# Varying a minibinder against a Cytophagales nuclease, side chain by side chain

The target is a Phage-Barnase-EndoU-ColicinE5/D-RelE like nuclease 3 domain-containing protein from Cytophagales.

Target sequence: MQEGLSEFIKESLRQSLPENKQIILGTVPDSIVQQVVIECGIDLTNYMFTIDTYAIRHIMKSHGNPQKKEARGQKAITTDDFELIYQIINDSDVVFYDGKNRIGREVIQFQKRIGDRYIILKEVRNGRKQLALNSMRIIKIKRNQD

Starting binder, 68 residues: MKKLFVARLETWEDVVDYVMFVQRVMADEGGAELFYEEKNGIWYVYFWADSKERFEIDEIEVFDVSEV

Predicted complex (target, then binder):
Amino acid sequence: MQEGLSEFIKESLRQSLPENKQIILGTVPDSIVQQVVIECGIDLTNYMFTIDTYAIRHIMKSHGNPQKKEARGQKAITTDDFELIYQIINDSDVVFYDGKNRIGREVIQFQKRIGDRYIILKEVRNGRKQLALNSMRIIKIKRNQD
Amino acid sequence: MKKLFVARLETWEDVVDYVMFVQRVMADEGGAELFYEEKNGIWYVYFWADSKERFEIDEIEVFDVSEV
Repeated sequence: MQEGLSEFIKESLRQSLPENKQIILGTVPDSIVQQVVIECGIDLTNYMFTIDTYAIRHIMKSHGNPQKKEARGQKAITTDDFELIYQIINDSDVVFYDGKNRIGREVIQFQKRIGDRYIILKEVRNGRKQLALNSMRIIKIKRNQD
Repeated sequence: MKKLFVARLETWEDVVDYVMFVQRVMADEGGAELFYEEKNGIWYVYFWADSKERFEIDEIEVFDVSEV
């Protein structure tokens, strides 16, 4: 039976106690390790992708409001959208070093086109051999009308 | 060397999110040591850290308890 991401997301959003939990999404695949070495000079051998309660709540607070997002051509994040993470962390179109965040940790973007959507993940390298999800955005790909 | 810091927050929802943030940051350093209390409608989150700058997010001011 799954202890899947879907259940963790729902619990993270219902949670009223201040306890940051995490789940492991998977080991960084060899193809991604090679890609990140080439693009960023960072060795992610034996790293894991993770997501924690803080990240889920932060993403929904920042990107989950339809009224704020629609005017900018972005899709408001729903809880179902988190399942897209698996496709991106296993096979990314673009990997990009985004410098260090305000606490001094390296940020790597993972990006992929899925259908009519372009998904951008920001992952933070921590001291425990993890890439911890920090943000997710979904941009709608538009076609010119003729 | 860790010092005791405090952040002032207005709602329980803010406390929950801020405590989770502190826990996320301190996970690399053996976990967070913190407590919180409410006084006169204001929430105070106390935590031990080496410095305050990493914890001043979202316009939340952080103070060294020993300097107040």

All structures and effects described here were computed, not measured, and real binding may differ.

## The binder's first helix and the loops

The first variant changed binder valine 16 to proline, valine 19 to isoleucine, tyrosine 36 to lysine and glutamate 56 to lysine. The first three had touched target Pro18, with Val16 also reaching target Leu17, while the Glu56 backbone had hydrogen-bonded to target Arg102. Predicted affinity decreased relative to the starting design, which remained the baseline. No reliable complex emerged. Proline disrupts helical hydrogen bonding and is a natural suspect, although the substitutions were not separated.

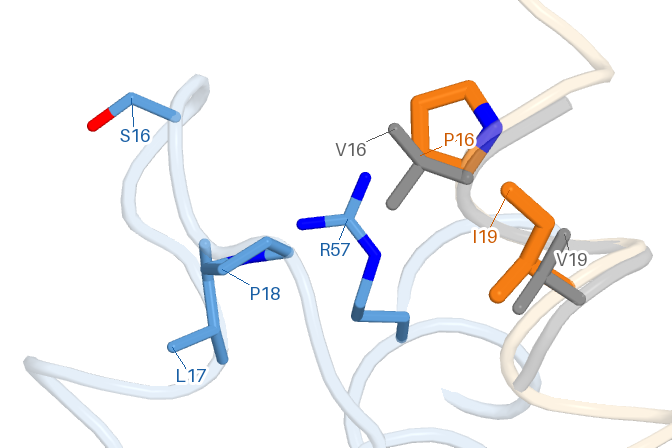
Binder valine 16 to proline and valine 19 to isoleucine near target Leu17, Pro18 and Arg57, with old side chains gray, new ones orange and target residues blue. In every panel, a dashed line is a polar contact in that particular model; a bond that most other predictions lack is treated as absent in the text.

Next, binder aspartate 17 went to tyrosine and arginine 24 to lysine. Asp17 had formed salt bridges with target Arg57 and Lys61. Arg24 had lain against target Tyr54, paired with Asp52 and hydrogen-bonded to the Leu133 backbone. The pair was expected to reduce affinity greatly, and the binder's placement became uncertain. Tyrosine lacks the negative charge, and lysine probably cannot bridge several partners as arginine's broad tip can.

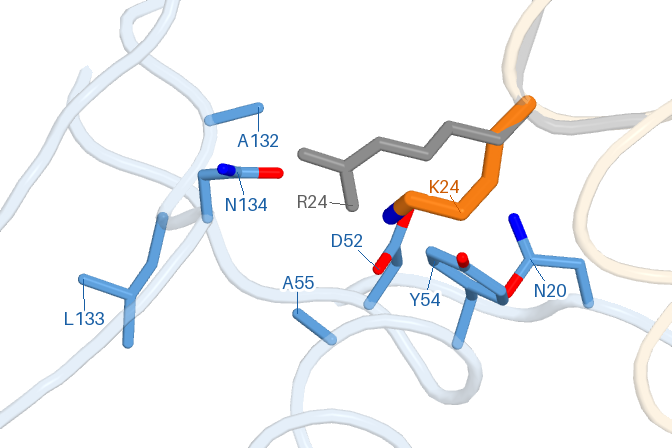
Binder arginine 24 to lysine, overlaid on the baseline pose, near target Asp52, Tyr54 and Leu133.

Two loop substitutions followed: binder aspartate 28 to glutamate and arginine 54 to methionine. Asp28 had made salt bridges with target Arg105 and Arg128, touched Asn126 and hydrogen-bonded to the Gly127 backbone. Binder Arg54 had rested on target Ile103, near the like-charged Arg105. Predicted affinity fell, with no dependable binding arrangement. Glutamate's extra carbon may have pushed the charge out of a closely fitted site.

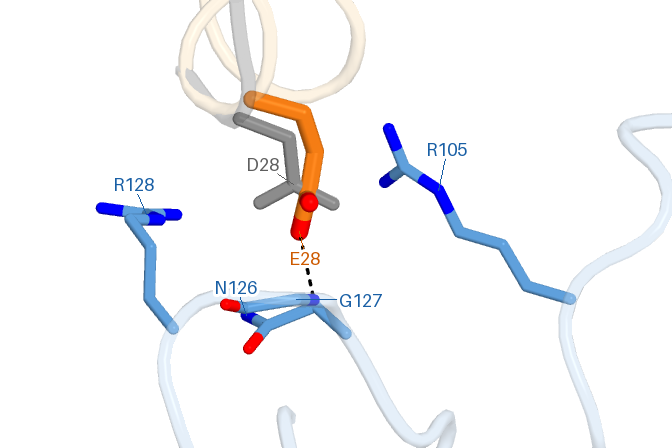
Binder aspartate 28 to glutamate among target Arg105, Asn126, Gly127 and Arg128.

Binder glutamate 13, a salt-bridge partner of target Arg57, was then changed to aspartate, and serine 66, which had no steady target contact, to glutamate. Predicted affinity increased, and this variant became the baseline. Asp13 paired with both Arg57 and Lys61 of the target, while Glu66 stayed clear of the interface. Binder Val16 gained contact with target Arg57, though contacts with target Gln15, Leu17 and Ile103 thinned. The added salt bridge plausibly helped, but Glu66 may have contributed indirectly.

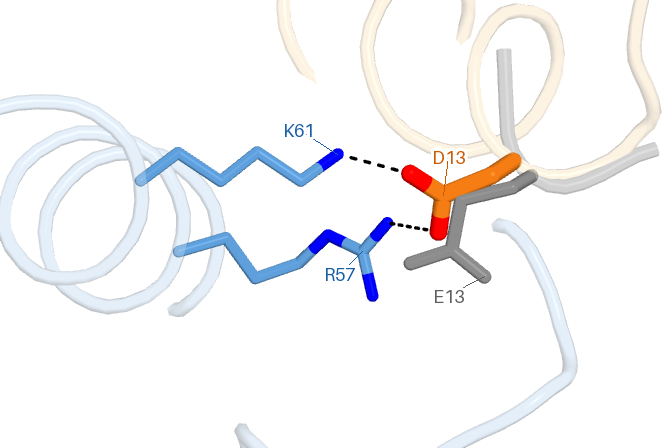
Binder glutamate 13 to aspartate beside target Arg57 and Lys61.

Another variant changed binder aspartate 28, still held between target Arg105 and Arg128, to glycine, and glutamate 53, which had no steady partner, to tryptophan. A large decrease in affinity was predicted, and no trustworthy complex formed. Glycine forfeits both salt bridges and loosens the loop, which seems the likelier cause.

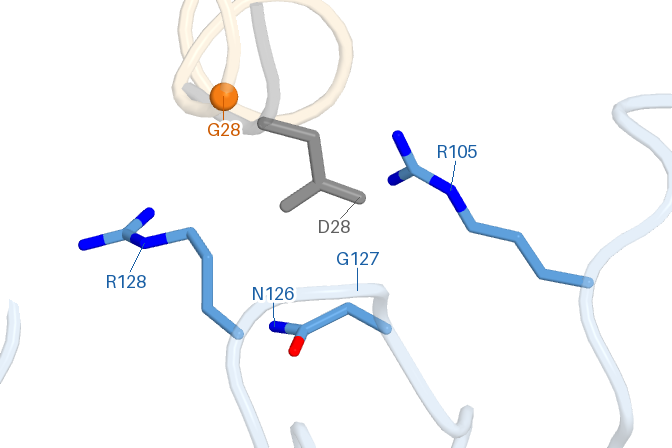
Binder aspartate 28 to glycine near target Arg105, Gly127 and Arg128.

## The middle of the helix and its flanks

Binder aspartate 13 went to serine together with methionine 20 to alanine. Asp13 had engaged target Arg57 and Lys61, and Met20 had nestled among target Pro18, Glu19, Asn20, Thr53, Tyr54 and Arg57. Predicted affinity dropped sharply, and the binding position was left unresolved. Losing a charge and most of a central side chain at once probably removed too much.

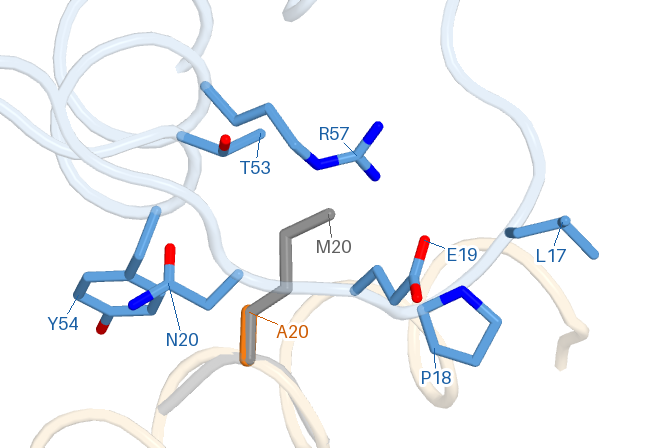
Binder methionine 20 to alanine, overlaid on the baseline pose, near target Pro18, Asn20, Thr53, Tyr54 and Arg57.

Binder phenylalanine 21, which had leaned on target Tyr54, became isoleucine, while aspartate 28, the partner of target Arg105 and Arg128, became serine. These substitutions were expected to reduce affinity substantially. The variant could not be placed reliably. Serine can hydrogen-bond but cannot balance two arginines, and isoleucine offers no ring to the target tyrosine, so both may have cost something.

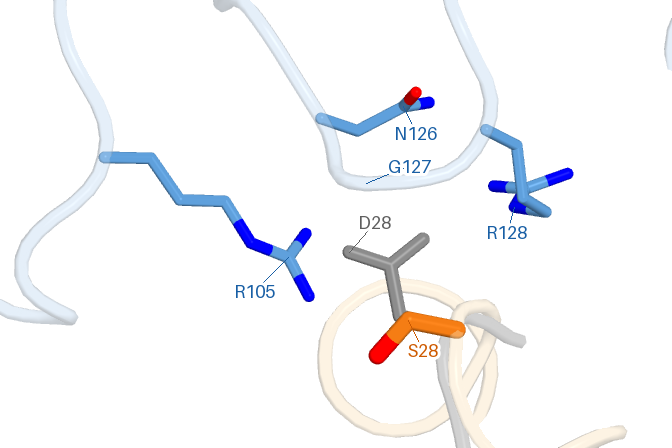
Binder aspartate 28 to serine, overlaid on the baseline pose, near target Arg105, Gly127 and Arg128.

Binder aspartate 13 and methionine 20, which had flanked target Arg57, were next each changed to tyrosine. The result was a steep fall in predicted affinity, without a credible complex. A rigid ring may not fit the hollow that methionine occupied, and tyrosine at 13 gives up the salt bridges.

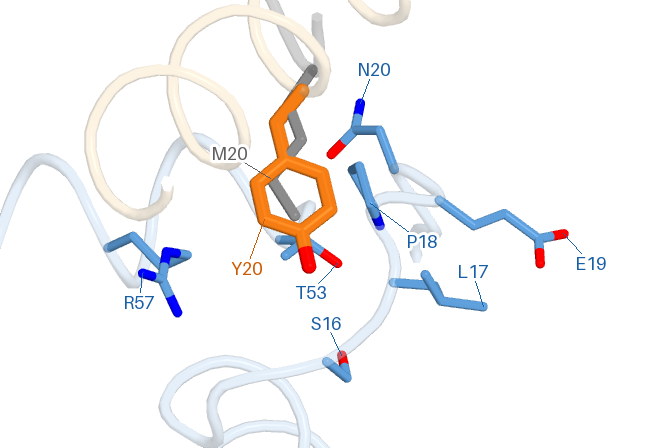
Binder methionine 20 to tyrosine near target Pro18, Asn20, Thr53 and Arg57.

The following variant changed binder methionine 20, in that same hollow, to leucine, and alanine 27, which had only grazed target Arg128, to methionine. Predicted affinity decreased greatly, and the arrangement was again uncertain. Hydrophobicity alone may be insufficient at 20, since branched leucine lacks methionine's reach and flexibility. Alternatively, Met27 may have crowded the target.

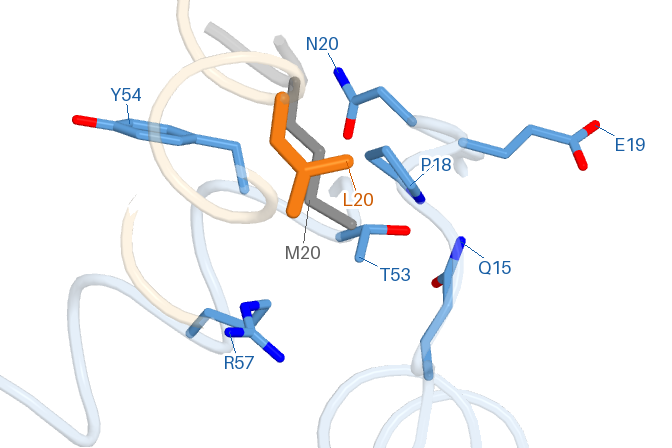
Binder methionine 20 to leucine near target Pro18, Asn20, Thr53, Tyr54 and Arg57.

## Around target Tyr54 and Pro18

Four binder substitutions came together: aspartate 13 to glutamate, phenylalanine 21 to leucine, arginine 24 to tyrosine and arginine 54 to glutamate. Asp13 had paired with target Arg57 and Lys61, Phe21 and Arg24 had touched target Tyr54, and Arg54 had touched target Ile103. The set was expected to reduce affinity severely, and gave no convincing complex. Losing Arg24's salt bridge to target Asp52 is one likely contributor.

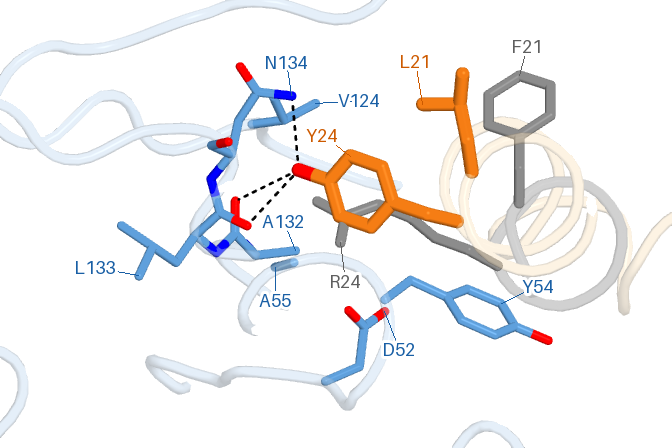
Binder arginine 24 to tyrosine and phenylalanine 21 to leucine near target Asp52, Tyr54 and Leu133.

Binder aspartate 13 to glutamate and phenylalanine 21 to leucine were then combined with glutamine 23 to methionine and tyrosine 36 to leucine. Gln23 had hydrogen-bonded to the backbone of target Pro18 and Asn20, and Tyr36 had touched Pro18. Predicted affinity decreased, and the binder docked differently. Glu13 and Leu21 had no steady partners, Met23 met target Ile120 and Arg137, and Leu36 lay against target Ile139 and Ile141, with backbone hydrogen bonds to Lys140 and Lys142. Methionine cannot reproduce glutamine's hydrogen bonds, which may have helped set the original orientation.

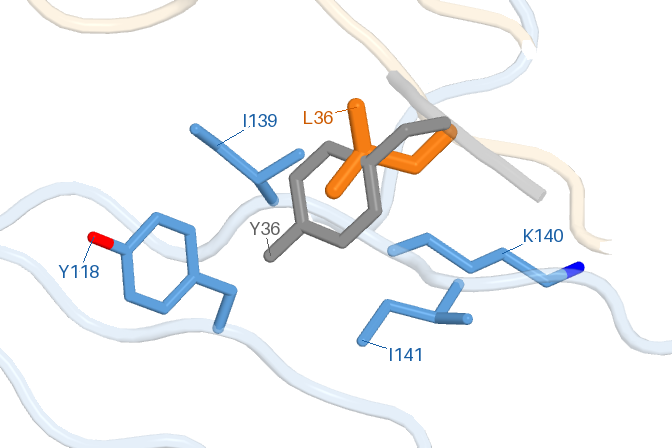
Binder tyrosine 36 to leucine, with the old binder overlaid on the new pose, near target Tyr118, Ile139, Lys140 and Ile141.

Next came binder tryptophan 12 to histidine, aspartate 17 to lysine, arginine 24 to lysine and glutamate 56 to glutamine. Trp12 had covered target Pro18 and hydrogen-bonded to the Ser16 backbone. Asp17 had paired with target Arg57 and Lys61, Arg24 with target Asp52, and Glu56 had brushed target Arg102. A large loss of affinity was predicted, with no clear binding position. Lys17 would face two positive charges, making repulsion a plausible part of the cause.

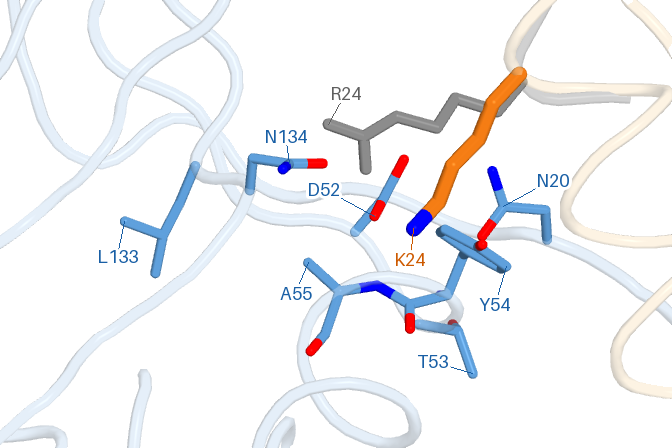
Binder arginine 24 to lysine, overlaid on the baseline pose, near target Asp52, Tyr54, Leu133 and Asn134.

## Target Pro18 and the Ile103 loop

Binder tryptophan 12, over target Pro18, was changed to aspartate, and arginine 54, against target Ile103, to tryptophan. Predicted affinity went down. Asp12 made no steady contact, whereas Trp54 still touched Ile103. Binder Arg24 gained a hydrogen bond to target Asn134 and Val25 regained Ile103, but Val16 lost target Arg57 and Asp28 fitted less closely against target Gly127. These gains apparently did not make up for the losses, notably the ring over the proline.

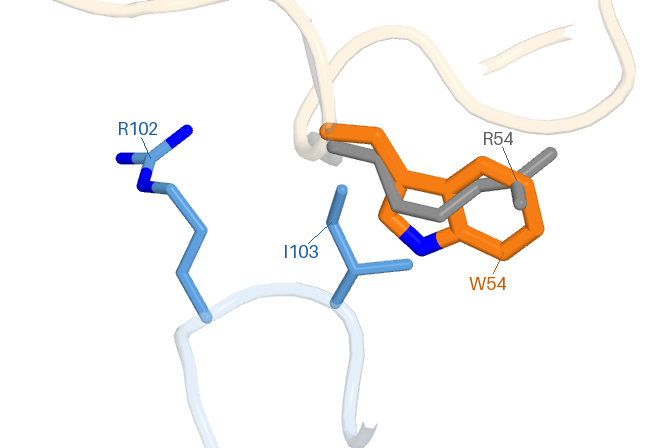
Binder arginine 54 to tryptophan beside target Arg102 and Ile103.

The next variant changed binder arginine 8 to glutamate, valine 19 to isoleucine, glutamate 53 to leucine and glutamate 56 to isoleucine. Arg8 and Glu53 had lacked steady contacts, Val19 had touched target Pro18, and Glu56 had skimmed target Arg102. The combination was expected to enhance affinity and became the baseline. Glu8 stayed off the interface and Ile19 kept the Pro18 contact. Binder Ile56 and Val25 now met target Ile103, with Leu53 grazing it. Binder Arg54 left target Ile103 and Arg105, and Tyr36 lost Pro18. More nonpolar contact and less repulsion could explain the gain, though no substitution was isolated.

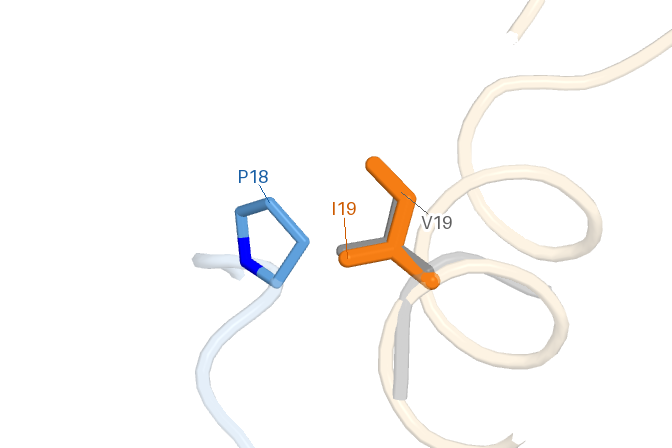
Binder valine 19 to isoleucine against target Pro18.

## Both ends of the helix

Binder tryptophan 12 went to leucine, alanine 27 to tryptophan, aspartate 28 to leucine and aspartate 58 to asparagine. Trp12 had touched target Pro18, Ala27 and Asp28 had adjoined target Arg128, and Asp58 had no steady partner. Predicted affinity decreased markedly, and no reliable complex was found. Putting nonpolar bulk in place of a charge beside the target's arginines probably contributed.

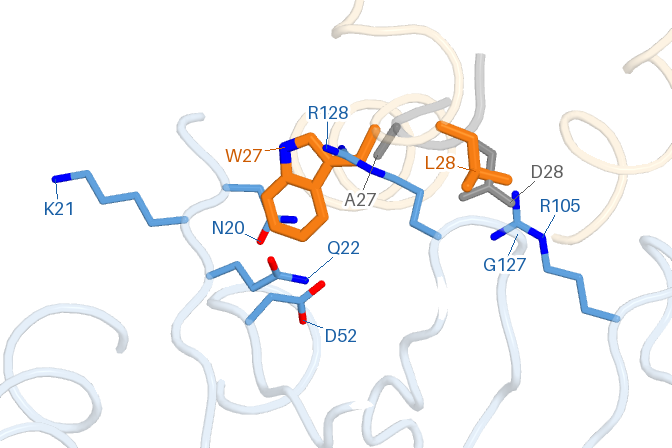
Binder aspartate 28 to leucine and alanine 27 to tryptophan near target Asp52, Arg105, Gly127 and Arg128.

Binder aspartate 17, paired with target Arg57 and Lys61, then became glutamate, and the unengaged aspartate 58 became threonine. This was expected to reduce affinity greatly. The binder shifted, Glu17 retained only Lys61, and Asp13 lost both its salt bridges. Thr58 touched target Arg102, Tyr36 regained target Pro18, and Val16 traded target Arg57 for Leu17. One extra carbon may have upset the whole charged cluster, although Thr58 could also have driven the shift.

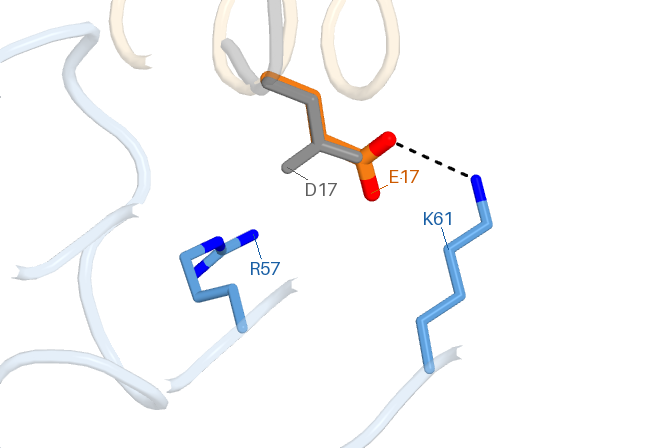
Binder aspartate 17 to glutamate beside target Arg57 and Lys61.

Another pair changed binder tryptophan 12, the partner of target Ser16 and Pro18, to glutamine, and aspartate 13, the partner of target Arg57 and Lys61, to glutamate. Predicted affinity fell steeply, leaving the placement doubtful. Because the starting design had accommodated Glu13, suspicion falls mainly on the lost tryptophan ring.

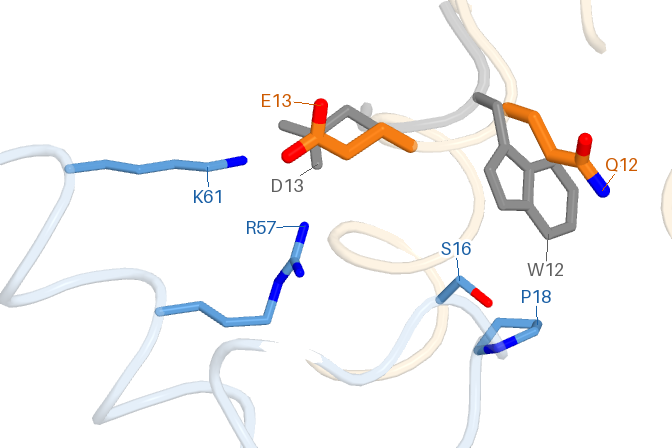
Binder aspartate 13 to glutamate and tryptophan 12 to glutamine, overlaid on the baseline pose, near target Ser16, Pro18, Arg57 and Lys61.

## The face against target Tyr54

Binder methionine 20 went to alanine, phenylalanine 21 to leucine, arginine 24 to tyrosine and alanine 27 to aspartate. The first three had surrounded target Tyr54, and Ala27 had lightly touched target Arg128. A large decrease in predicted affinity followed, and the binder shifted. Ala20 reached only target Asn20 and Tyr54. Leu21 and Tyr24 kept Tyr54, but Tyr24 engaged target Ile103 and Arg105 instead of Asp52 and Leu133. Asp27 paired with target Arg105 and Arg128, yet sat near the like-charged Asp52. New salt bridges at the edge apparently could not offset a weakened center.

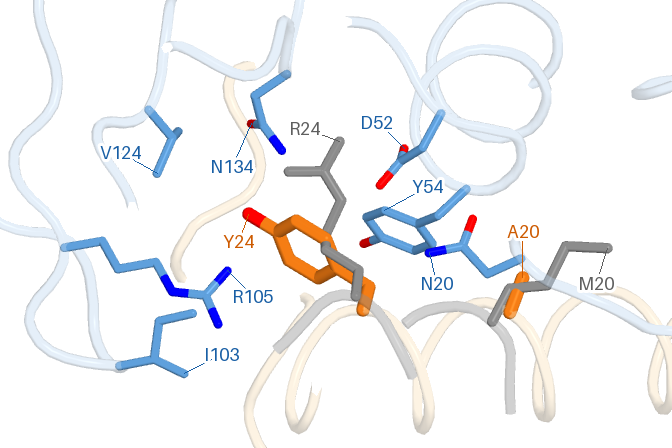
Binder arginine 24 to tyrosine and methionine 20 to alanine near target Asn20, Asp52, Tyr54, Ile103 and Arg105.

Binder phenylalanine 21, against target Tyr54, was changed to tyrosine, and leucine 53, at the fringe of target Ile103, back to glutamate. Predicted affinity increased, making this the baseline. Tyr21 kept the ring contact and Glu53 brushed target Arg102. The Ile56 backbone hydrogen-bonded to that arginine, binder Arg54 returned beside target Ile103 and Arg105, and Met20 lost target Pro18. These mixed changes do not clearly explain the gain.

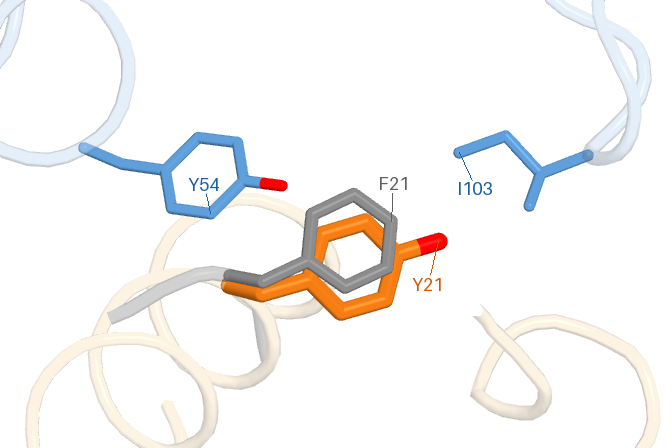
Binder phenylalanine 21 to tyrosine near target Tyr54 and Ile103.

## The whole interface

That last variant was the best overall, with a confidently modelled interface and much higher predicted affinity than the start. It carried Glu8, Asp13, Ile19, Tyr21, Ile56 and Glu66.

Final binder: MKKLFVAELETWDDVVDYIMYVQRVMADEGGAELFYEEKNGIWYVYFWADSKERFIIDEIEVFDVEEV

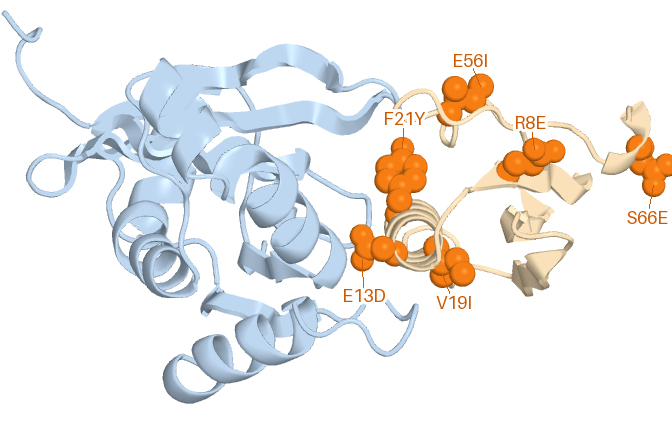
The final complex, with the target pale blue, the binder pale orange and side chains that differ from the start as orange spheres.

The predictions favored an interface carried by the binder's first helix and the loop after it, though substitutions always came in groups, so single-position preferences are inferences. Short acidic side chains suited the target's positive patches: binder Asp13 and Asp17 for target Arg57 and Lys61, and binder Asp28 for target Arg105 and Arg128. The center favored flexible Met20, an aromatic ring at 21 against target Tyr54, Gln23 for backbone hydrogen bonds, and Arg24 for target Asp52 and Leu133. Target Pro18 was best covered by binder Trp12 and nonpolar residues at 16 and 19, while binder positions 53 and 56 were more tolerant.

The predictions argued against proline within the helix, replacing Trp12, Met20 or Arg24, and removing or reversing the charges of the three aspartates. Even lengthening those aspartates to glutamate accompanied lower predicted affinity, suggesting that this target is sensitive to where a charge sits as well as to its sign.